Nanobody mutations at the interface with a bacterial Tram-like protein

The target is a bacterial Tram-like protein: MDLSEFTKKRNFSCVLSGENLIFSYVGKSRFVLKDAVFLEHLCLDILEKYNIKNVNFSFVSHSALCSKAKAYLQMKGFSINASM

The starting binder is a nanobody, numbered sequentially along its chain: QVQLVESGGGLVQAGGSLRLSCAASGFIDRILGMGWYRQAPGKQRELVAAIHNDGDTAYADFVKGRFTISRGNAKNTVYLQMNSLSVEDTAVYYCATTVIYPPQTHTTDYWGQGTQVTVSS

Computed backbone of the complex, before any changes:
């Protein structure tokens, strides 16, 4: 999925695979609460643009994930899959 | 609409335990996740714990293994088991949930009215 119409950030990517909308983060810094809030809004913008319904949200961080950011995303319905 | 009702707060001695409960009712089919926040006097509301619909959990760093969030048999009830309480845990504890509404373009947060937890030394 090309994210260029939603954000200029290059460290996020998104794939729709079946019923799963899967976001990935590859950054040099720890994923913090600000990043989680941004990810939530990015997700909602994508759902609205493409009129997507009945999907599961997943997030994979290739960087360290702050506990506050993880909890925030879980409240917002993201399944958290840390890359090993 | 979703309604959240907390219970289980009260006065407890330092080192003691409390178990908070939260029951959700109303339009619960679109709940994305549930969790607990707290607000101490003069401080901002802060996240304590969250649980995803798949059962995965997360905790704020200050919890340090002392609290456990869990879900009841139905998806509409969550608990917070609070052990090894200290004076710094004194706060109003709020149950919270996020719901996504059709046409799936926005989410709304719902909050309970809060339950007071007071830890005396």
């Amino acid at each position: 999925m090309d994210l260029s119409e939603f954000t200029k950030k290059r460290n996020f990517s998104c794939v729709l695979s079946g019923e799963n909308l899967i976001f990935s983060y590859v950054g040099k810094s720890r994923f913090v609460l600000k990043d989680a809030v941004f990810l939530e809004h990015l997700c909602l913008d994508i759902l609205e643009k493409y009129n997507i319904k009945n999907v599961n949200f997943s997030f994979v961080s290739h960087s360290a994930l702050c506990s506050k950011a993880k909890a925030y995303l879980q409240m917002k319905g993201f399944s958290i899959n840390a890359s090993m | 609409q979703v309604q959240l009702v907390e219970s289980g707060g009260g006065l407890v001695q330092a080192g003691g335990s409390l178990r908070l409960s939260c029951a959700a009712s109303g339009f619960i089919d679109r709940i994305l996740g549930m969790g607990w926040y707290r607000q101490a006097p003069g401080k901002q509301r802060e996240l304590v714990a969250a649980i995803h619909n798949d059962g995965d959990t997360a905790y704020a760093d200050f919890v340090k293994g002392r609290f456990t969030i869990s879900r009841g048999n139905a998806k509409n009830t969550v608990y917070l088991q609070m052990n090894s309480l200290s004076v710094e845990d004194t706060a109003v504890y709020y149950c919270a949930t996020t719901v996504i509404y059709p046409p799936q373009t926005h989410t709304t947060d719902y909050w309970g009215q809060g339950t007071q937890v007071t830890v005396s030394s």

All structures, and all judgments of whether a mutation strengthens, weakens or preserves binding, are computed rather than measured.

In the first round, is the joint effect of the binder mutations Arg30Asn and Ala96Phe on affinity enhancing, neutral or detrimental? Strongly detrimental, by prediction. In the starting binder, Arg30 in CDR1 only grazes target Asn54, and Ala96 in CDR3 only grazes target Met75. The variant cannot be placed reliably on the target. A phenyl ring may be too large for the alanine's space, but neither mutation is tested alone, and both are dropped.

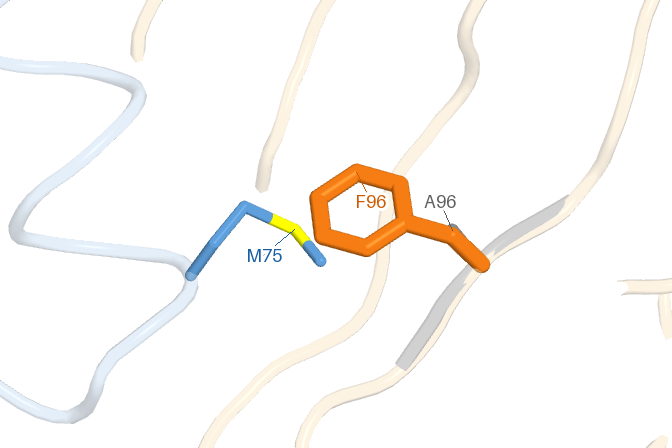
Ala96Phe near target Met75, overlaid on the earlier design's pose, with the old side chain gray, the new one orange and the target blue. Throughout, dashed lines are the polar contacts of just the one model drawn; the text goes by what most predictions agree on, which may be fewer bonds.

Would a Thr98Asp variant bind less well than the best design so far, still the starting sequence? Yes, it is predicted to bind far less well. Binder Thr98 in CDR3 rests against target Lys76, whereas the aspartate version yields no trustworthy complex. An acid beside a lysine looks attractive, but burying a charge costs water contacts, and threonine's compact, branched shape may matter more here. Thr98 stays.

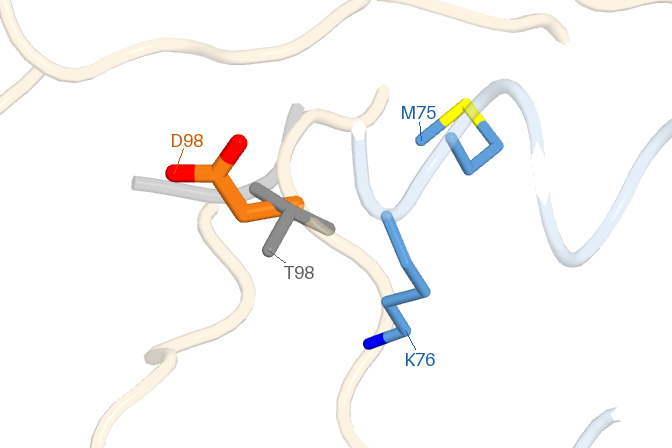
Thr98Asp with target Met75 and Lys76, overlaid on the earlier design's pose.

Does Met34Phe, in CDR1, rate as positive, negative or null for affinity? Null, the prediction suggests. Either side chain merely brushes target Met75. New packing appears elsewhere, with binder Tyr37 and Ala96 against target Met75 and binder Ile100 against target Phe57, yet it brings no net advantage, and the mutation is not kept.

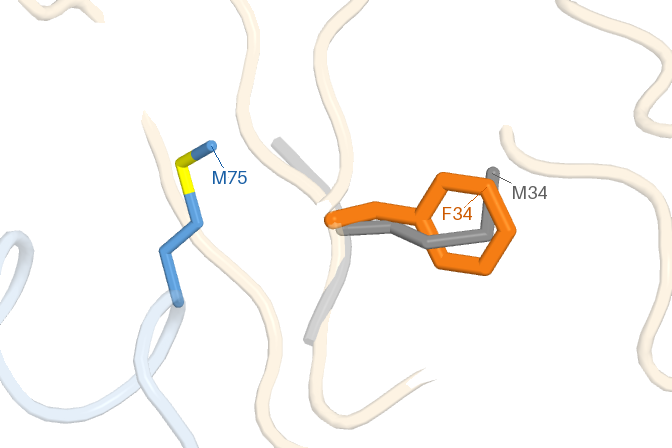
Met34Phe beside target Met75.

How should Ile51His, in CDR2, be classed: enhancing, neutral or detrimental? Its computed effect is neutral. The isoleucine makes only glancing contact with target Gln74, and the histidine has no lasting partner on the target. Binder Gln104 gains a hydrogen bond to the backbone of target Asn54 without shifting the balance. Position 51 seems to contribute little directly, and isoleucine is retained.

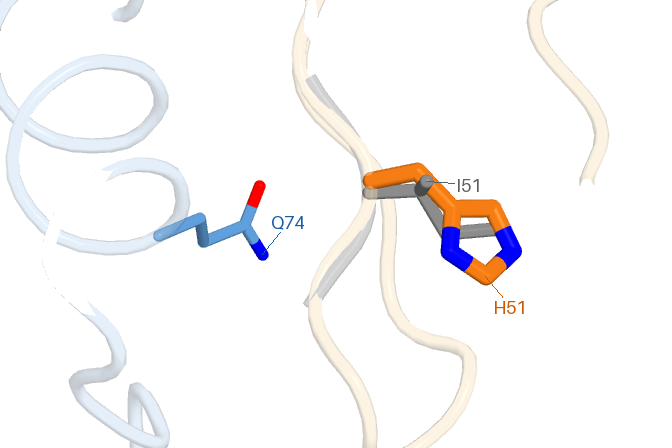
Ile51His beside target Gln74.

Would Ala58Phe weaken binding relative to the best design so far? Yes, a large loss is predicted. Binder Ala58 in CDR2 lies against Lys70 and Ala71 on a target helix, while its backbone hydrogen-bonds to target Gln74. With phenylalanine, no dependable binding arrangement emerges. A backbone this near the helix probably leaves no room for an aromatic ring, and the mutation is discarded.

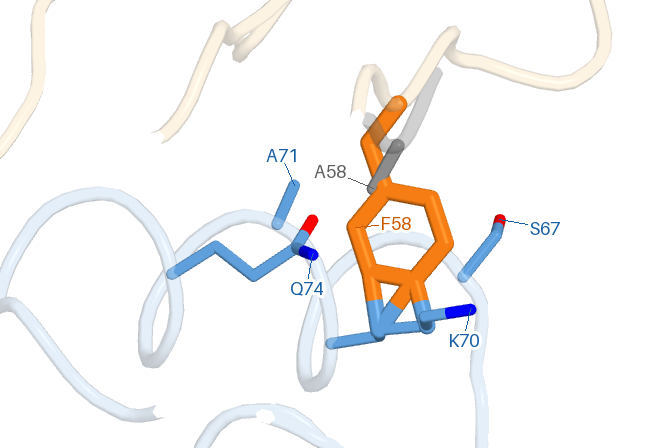
Ala58Phe with target Ser67, Lys70, Ala71 and Gln74.

Is His52Tyr positive, negative or null for affinity? Strongly negative, as modelled. Binder His52 in CDR2 nestles among target Gln74, Gly77, Phe78 and Ser79, and hydrogen-bonds to the Gly77 backbone. The tyrosine variant has no convincing placement. Both side chains are aromatic, but tyrosine is longer and carries its polar group farther out, so it probably cannot reproduce that fit. His52 stays.

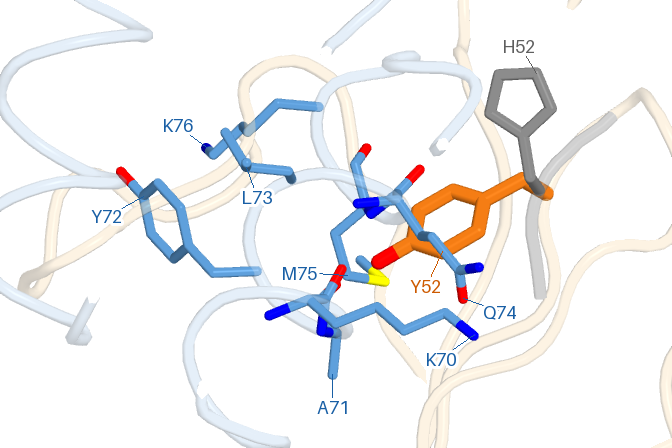
His52Tyr with target residues Lys70 through Lys76, overlaid on the earlier design's pose.

Taken together, are His52Asn and Gln104Ser enhancing, neutral or detrimental? They are predicted to be severely detrimental. The pair replaces the binder's well-connected histidine and a CDR3 glutamine that only skims target Leu47, Ile52 and Lys53, and the resulting complex is too uncertain to read. The old contacts make position 52 the likelier cause, although this round cannot separate the two. Neither is kept.

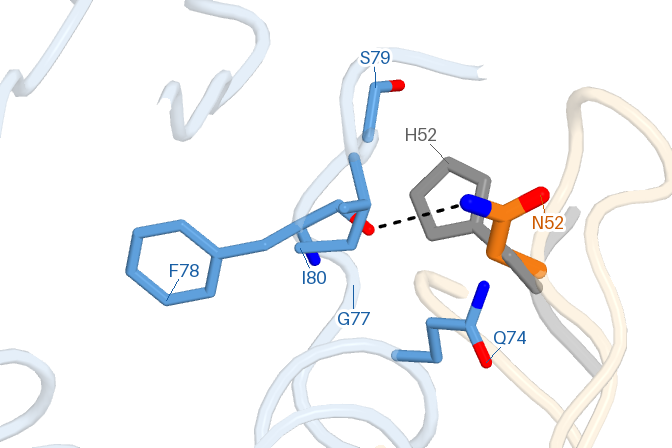
His52Asn with target Gln74, Gly77, Phe78, Ser79 and Ile80.

Would a variant carrying Thr57Gln and Thr98Leu bind less well than the best design so far? Yes, much weaker binding is expected. Binder Thr57 in CDR2 lightly touches target Lys70 and Gln74, while binder Thr98 sits against target Lys76. No reliable complex is found once both are replaced. Leucine is bulkier than threonine and lacks its hydroxyl, which may spoil a close fit, but the glutamine could also contribute. Both threonines remain.

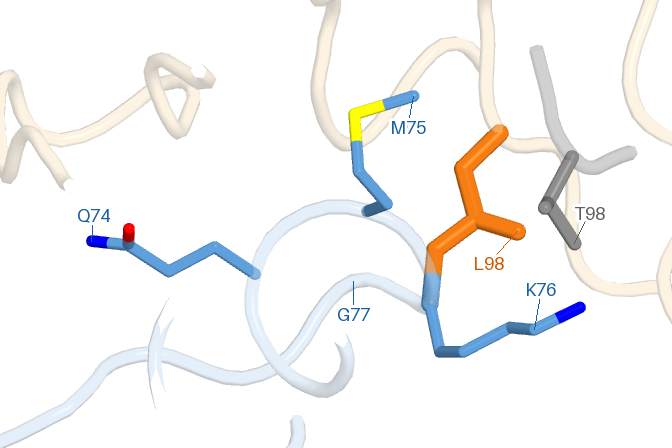
Thr98Leu with target Gln74, Met75, Lys76 and Gly77.

How does Ala58Gly rate for affinity: positive, negative or null? Positive, by prediction, and the variant becomes the best design so far. Glycine gives up the alanine's packing against target Lys70 and Ala71 but keeps the backbone hydrogen bond to target Gln74. Lost packing does not itself explain a gain. Read alongside the phenylalanine result, it suggests that minimal bulk lets this stretch of binder backbone settle more comfortably against the helix.

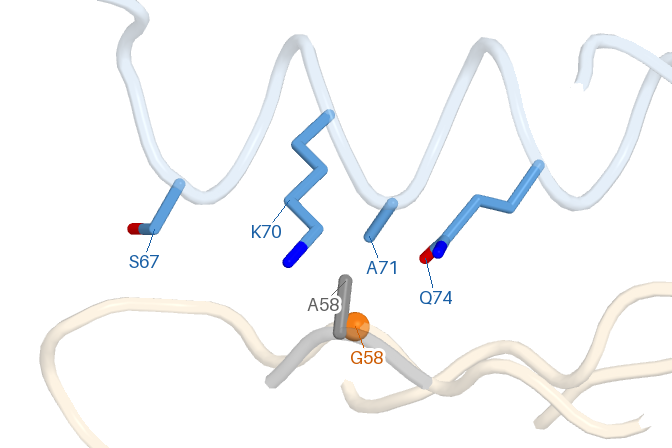
Ala58Gly with target Ser67, Lys70, Ala71 and Gln74.

With Gly58 in place, is His52Asn alone enhancing, neutral or detrimental? Its computed effect is detrimental. In this design the histidine contacts target Gln74, Gly77 and Phe78 and bonds to the Gly77 backbone. Asparagine packs only against Gln74 and bonds to the Phe78 backbone instead, while binder Asp56 loses its hydrogen bond to target Gln74. Since tyrosine also fares poorly, the site appears to suit histidine's particular size and bonding geometry, and His52 is retained.

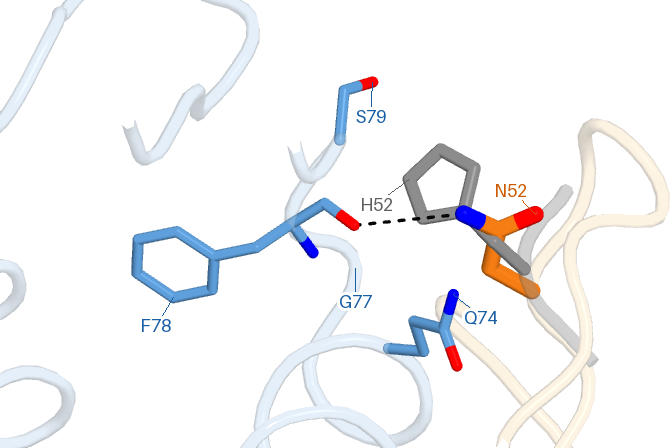
His52Asn with target Gln74, Gly77, Phe78 and Ser79.

Would Thr98Ser combined with Asp109Lys bind less well than the best design so far? Yes, far less well in the prediction. Both CDR3 residues engage target Lys76, Thr98 through packing and a hydrogen bond, and Asp109 through a salt bridge. The double variant finds no credible position on the target. Charge reversal plausibly turns attraction into repulsion, though the loss of threonine's methyl group may also count. The pair is dropped.

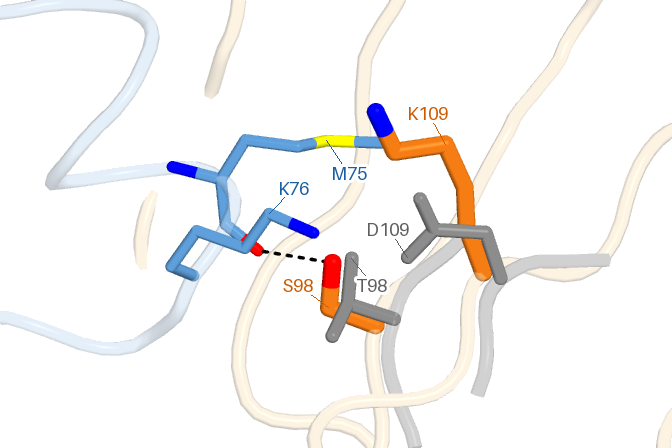
Thr98Ser and Asp109Lys with target Met75 and Lys76.

Does Gly33Lys rate as positive, negative or null for affinity? Strongly negative, according to the prediction. Binder Gly33 in CDR1 lies just within reach of target Gln74 and Met75, and with lysine there the complex cannot be modelled with any certainty. A residue with little contact is not necessarily free to change. The long, charged side chain may crowd the target helix, or the binder may need a backbone shape that glycine adopts more easily. Gly33 stays.

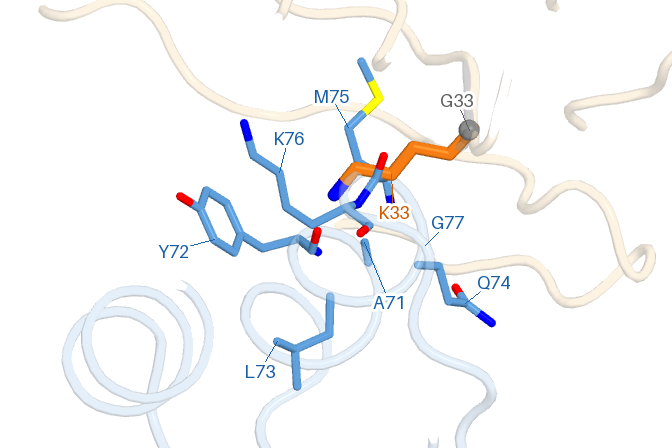
Gly33Lys with target residues Ala71 through Gly77, overlaid on the earlier design's pose.

Is the pairing of Asp54Asn and Ile100Ser enhancing, neutral or detrimental for affinity? Strongly enhancing, as computed, and both join Gly58 in the best design so far. Binder residue 54 in CDR2 only grazes target Ser79 before and after. In CDR3, Ile100 brushes target Leu47 and Phe57, whereas serine has no persistent partner on the target. Binder Pro103 gains packing against target Lys53, and binder Asp56 loses its bond to target Gln74, a bond that therefore seems dispensable. Removing a charge or letting CDR3 resettle might help, but the contacts do not explain so large a gain, and neither mutation can take the credit alone.

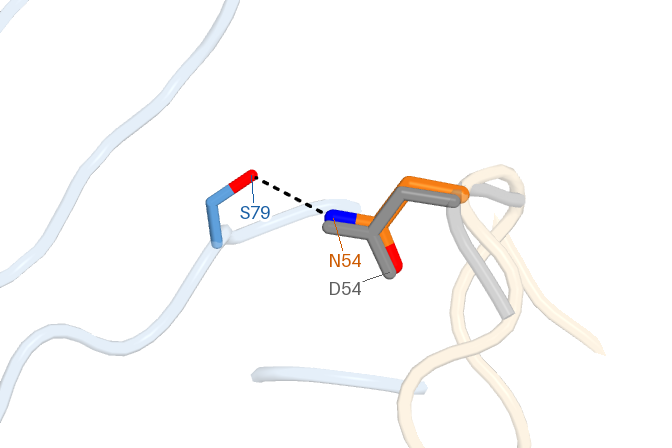
Asp54Asn beside target Ser79.

Would an Asp109Leu variant bind less well than the best design so far? Yes, its predicted binding is far weaker. Binder Asp109 in CDR3 forms a salt bridge with target Lys76, whereas the uncharged leucine only skims Met75 and Lys76. Two framework contacts also disappear: the salt bridge from binder Glu46 to target Lys68, and the hydrogen bond from the backbone of binder Asp61 to target Ser67. Because position 109 changes alone here, the result suggests that its negative charge helps seat the binder along the whole helix. Asp109 is retained.

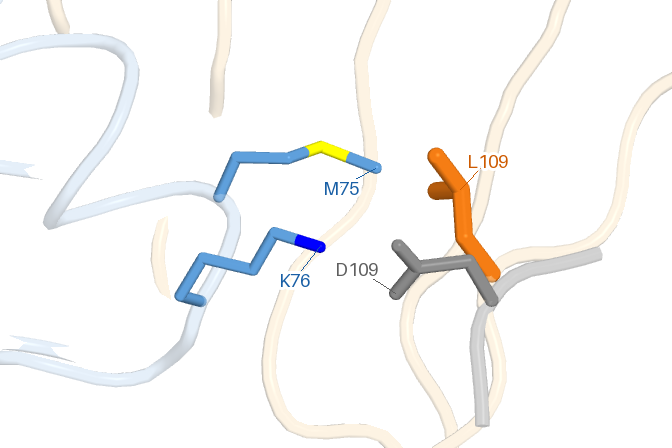
Asp109Leu with target Met75 and Lys76.

Is Pro103Gly positive, negative or null for affinity? Positive, as modelled, and it is added to the best design so far. The proline in CDR3 leans against target Lys53, while glycine reaches the same residue with a backbone hydrogen bond. Binder Thr107 also gains packing against target Phe57. Proline restricts the backbone and has no amide hydrogen to donate, so the more flexible glycine may let the loop fit this part of the target more closely.

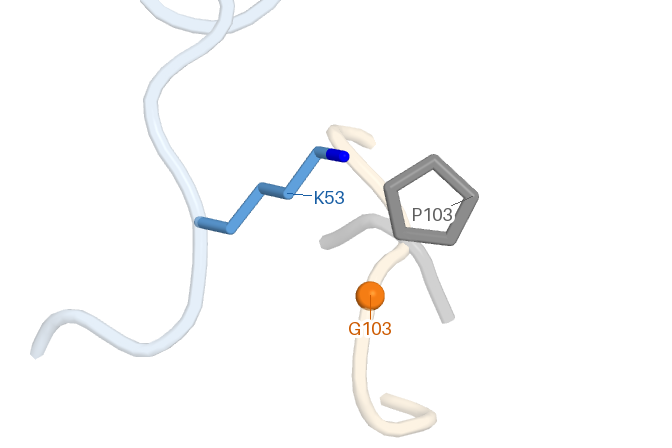
Pro103Gly beside target Lys53.

How should Gly35Ile be classed: enhancing, neutral or detrimental? Severely detrimental, by prediction. Binder Gly35 in CDR1 makes only faint contact with target Met75, and the isoleucine variant settles into no believable complex. The absence of a side chain probably leaves space for the methionine, which a branched residue would obstruct even though both are hydrophobic. The mutation is discarded.

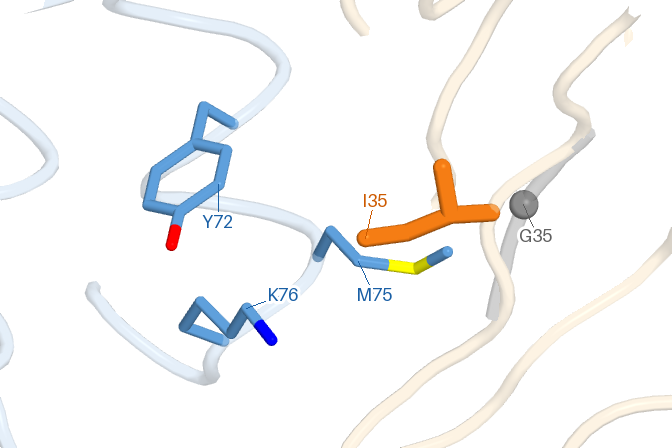
Gly35Ile with target Tyr72, Met75 and Lys76, overlaid on the earlier design's pose.

The best design overall carries Asp54Asn, Ala58Gly, Ile100Ser and Pro103Gly. Its interface is modelled with confidence, and it is predicted to bind far better than the starting binder. Its sequence is: QVQLVESGGGLVQAGGSLRLSCAASGFIDRILGMGWYRQAPGKQRELVAAIHNNGDTGYADFVKGRFTISRGNAKNTVYLQMNSLSVEDTAVYYCATTVSYPGQTHTTDYWGQGTQVTVSS

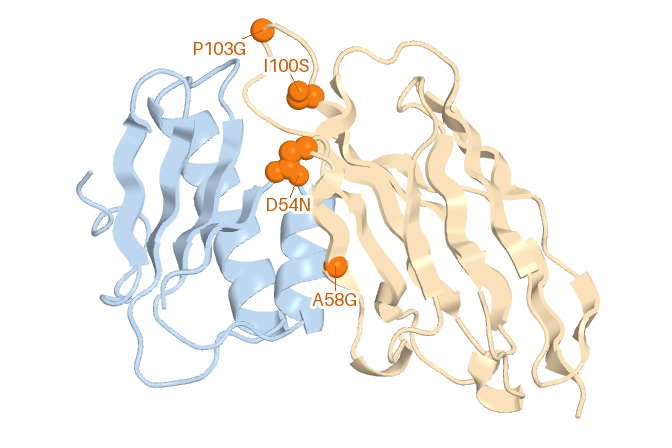
The whole final complex, with the target pale blue, the binder pale orange and the side chains that differ from the start as orange spheres.

The predictions favor a binder that fits closely around the target helix from Ser67 to Lys76 and the residues just beyond it. Histidine is preferred at binder position 52, where it packs against target Gln74 and Gly77 through Ser79 and bonds to the target backbone. Target Lys76 is best served by a compact threonine at binder position 98 and an aspartate at 109, even though that aspartate lies near the like charge of target Glu40. Binder Tyr37, Leu47 and Ala50 supply nonpolar packing over target Ala71, Tyr72 and Met75, although no round tests them.

Elsewhere the predictions favor small residues and backbone hydrogen bonds, with glycine at binder position 58 facing target Gln74 and glycine at 103 facing target Lys53. Binder Asn54 and Ser100 are supported only as a pair. The changes to avoid are bulk at binder positions 33, 35 and 58, tyrosine or asparagine at 52, an acid at 98, and loss of the negative charge at 109.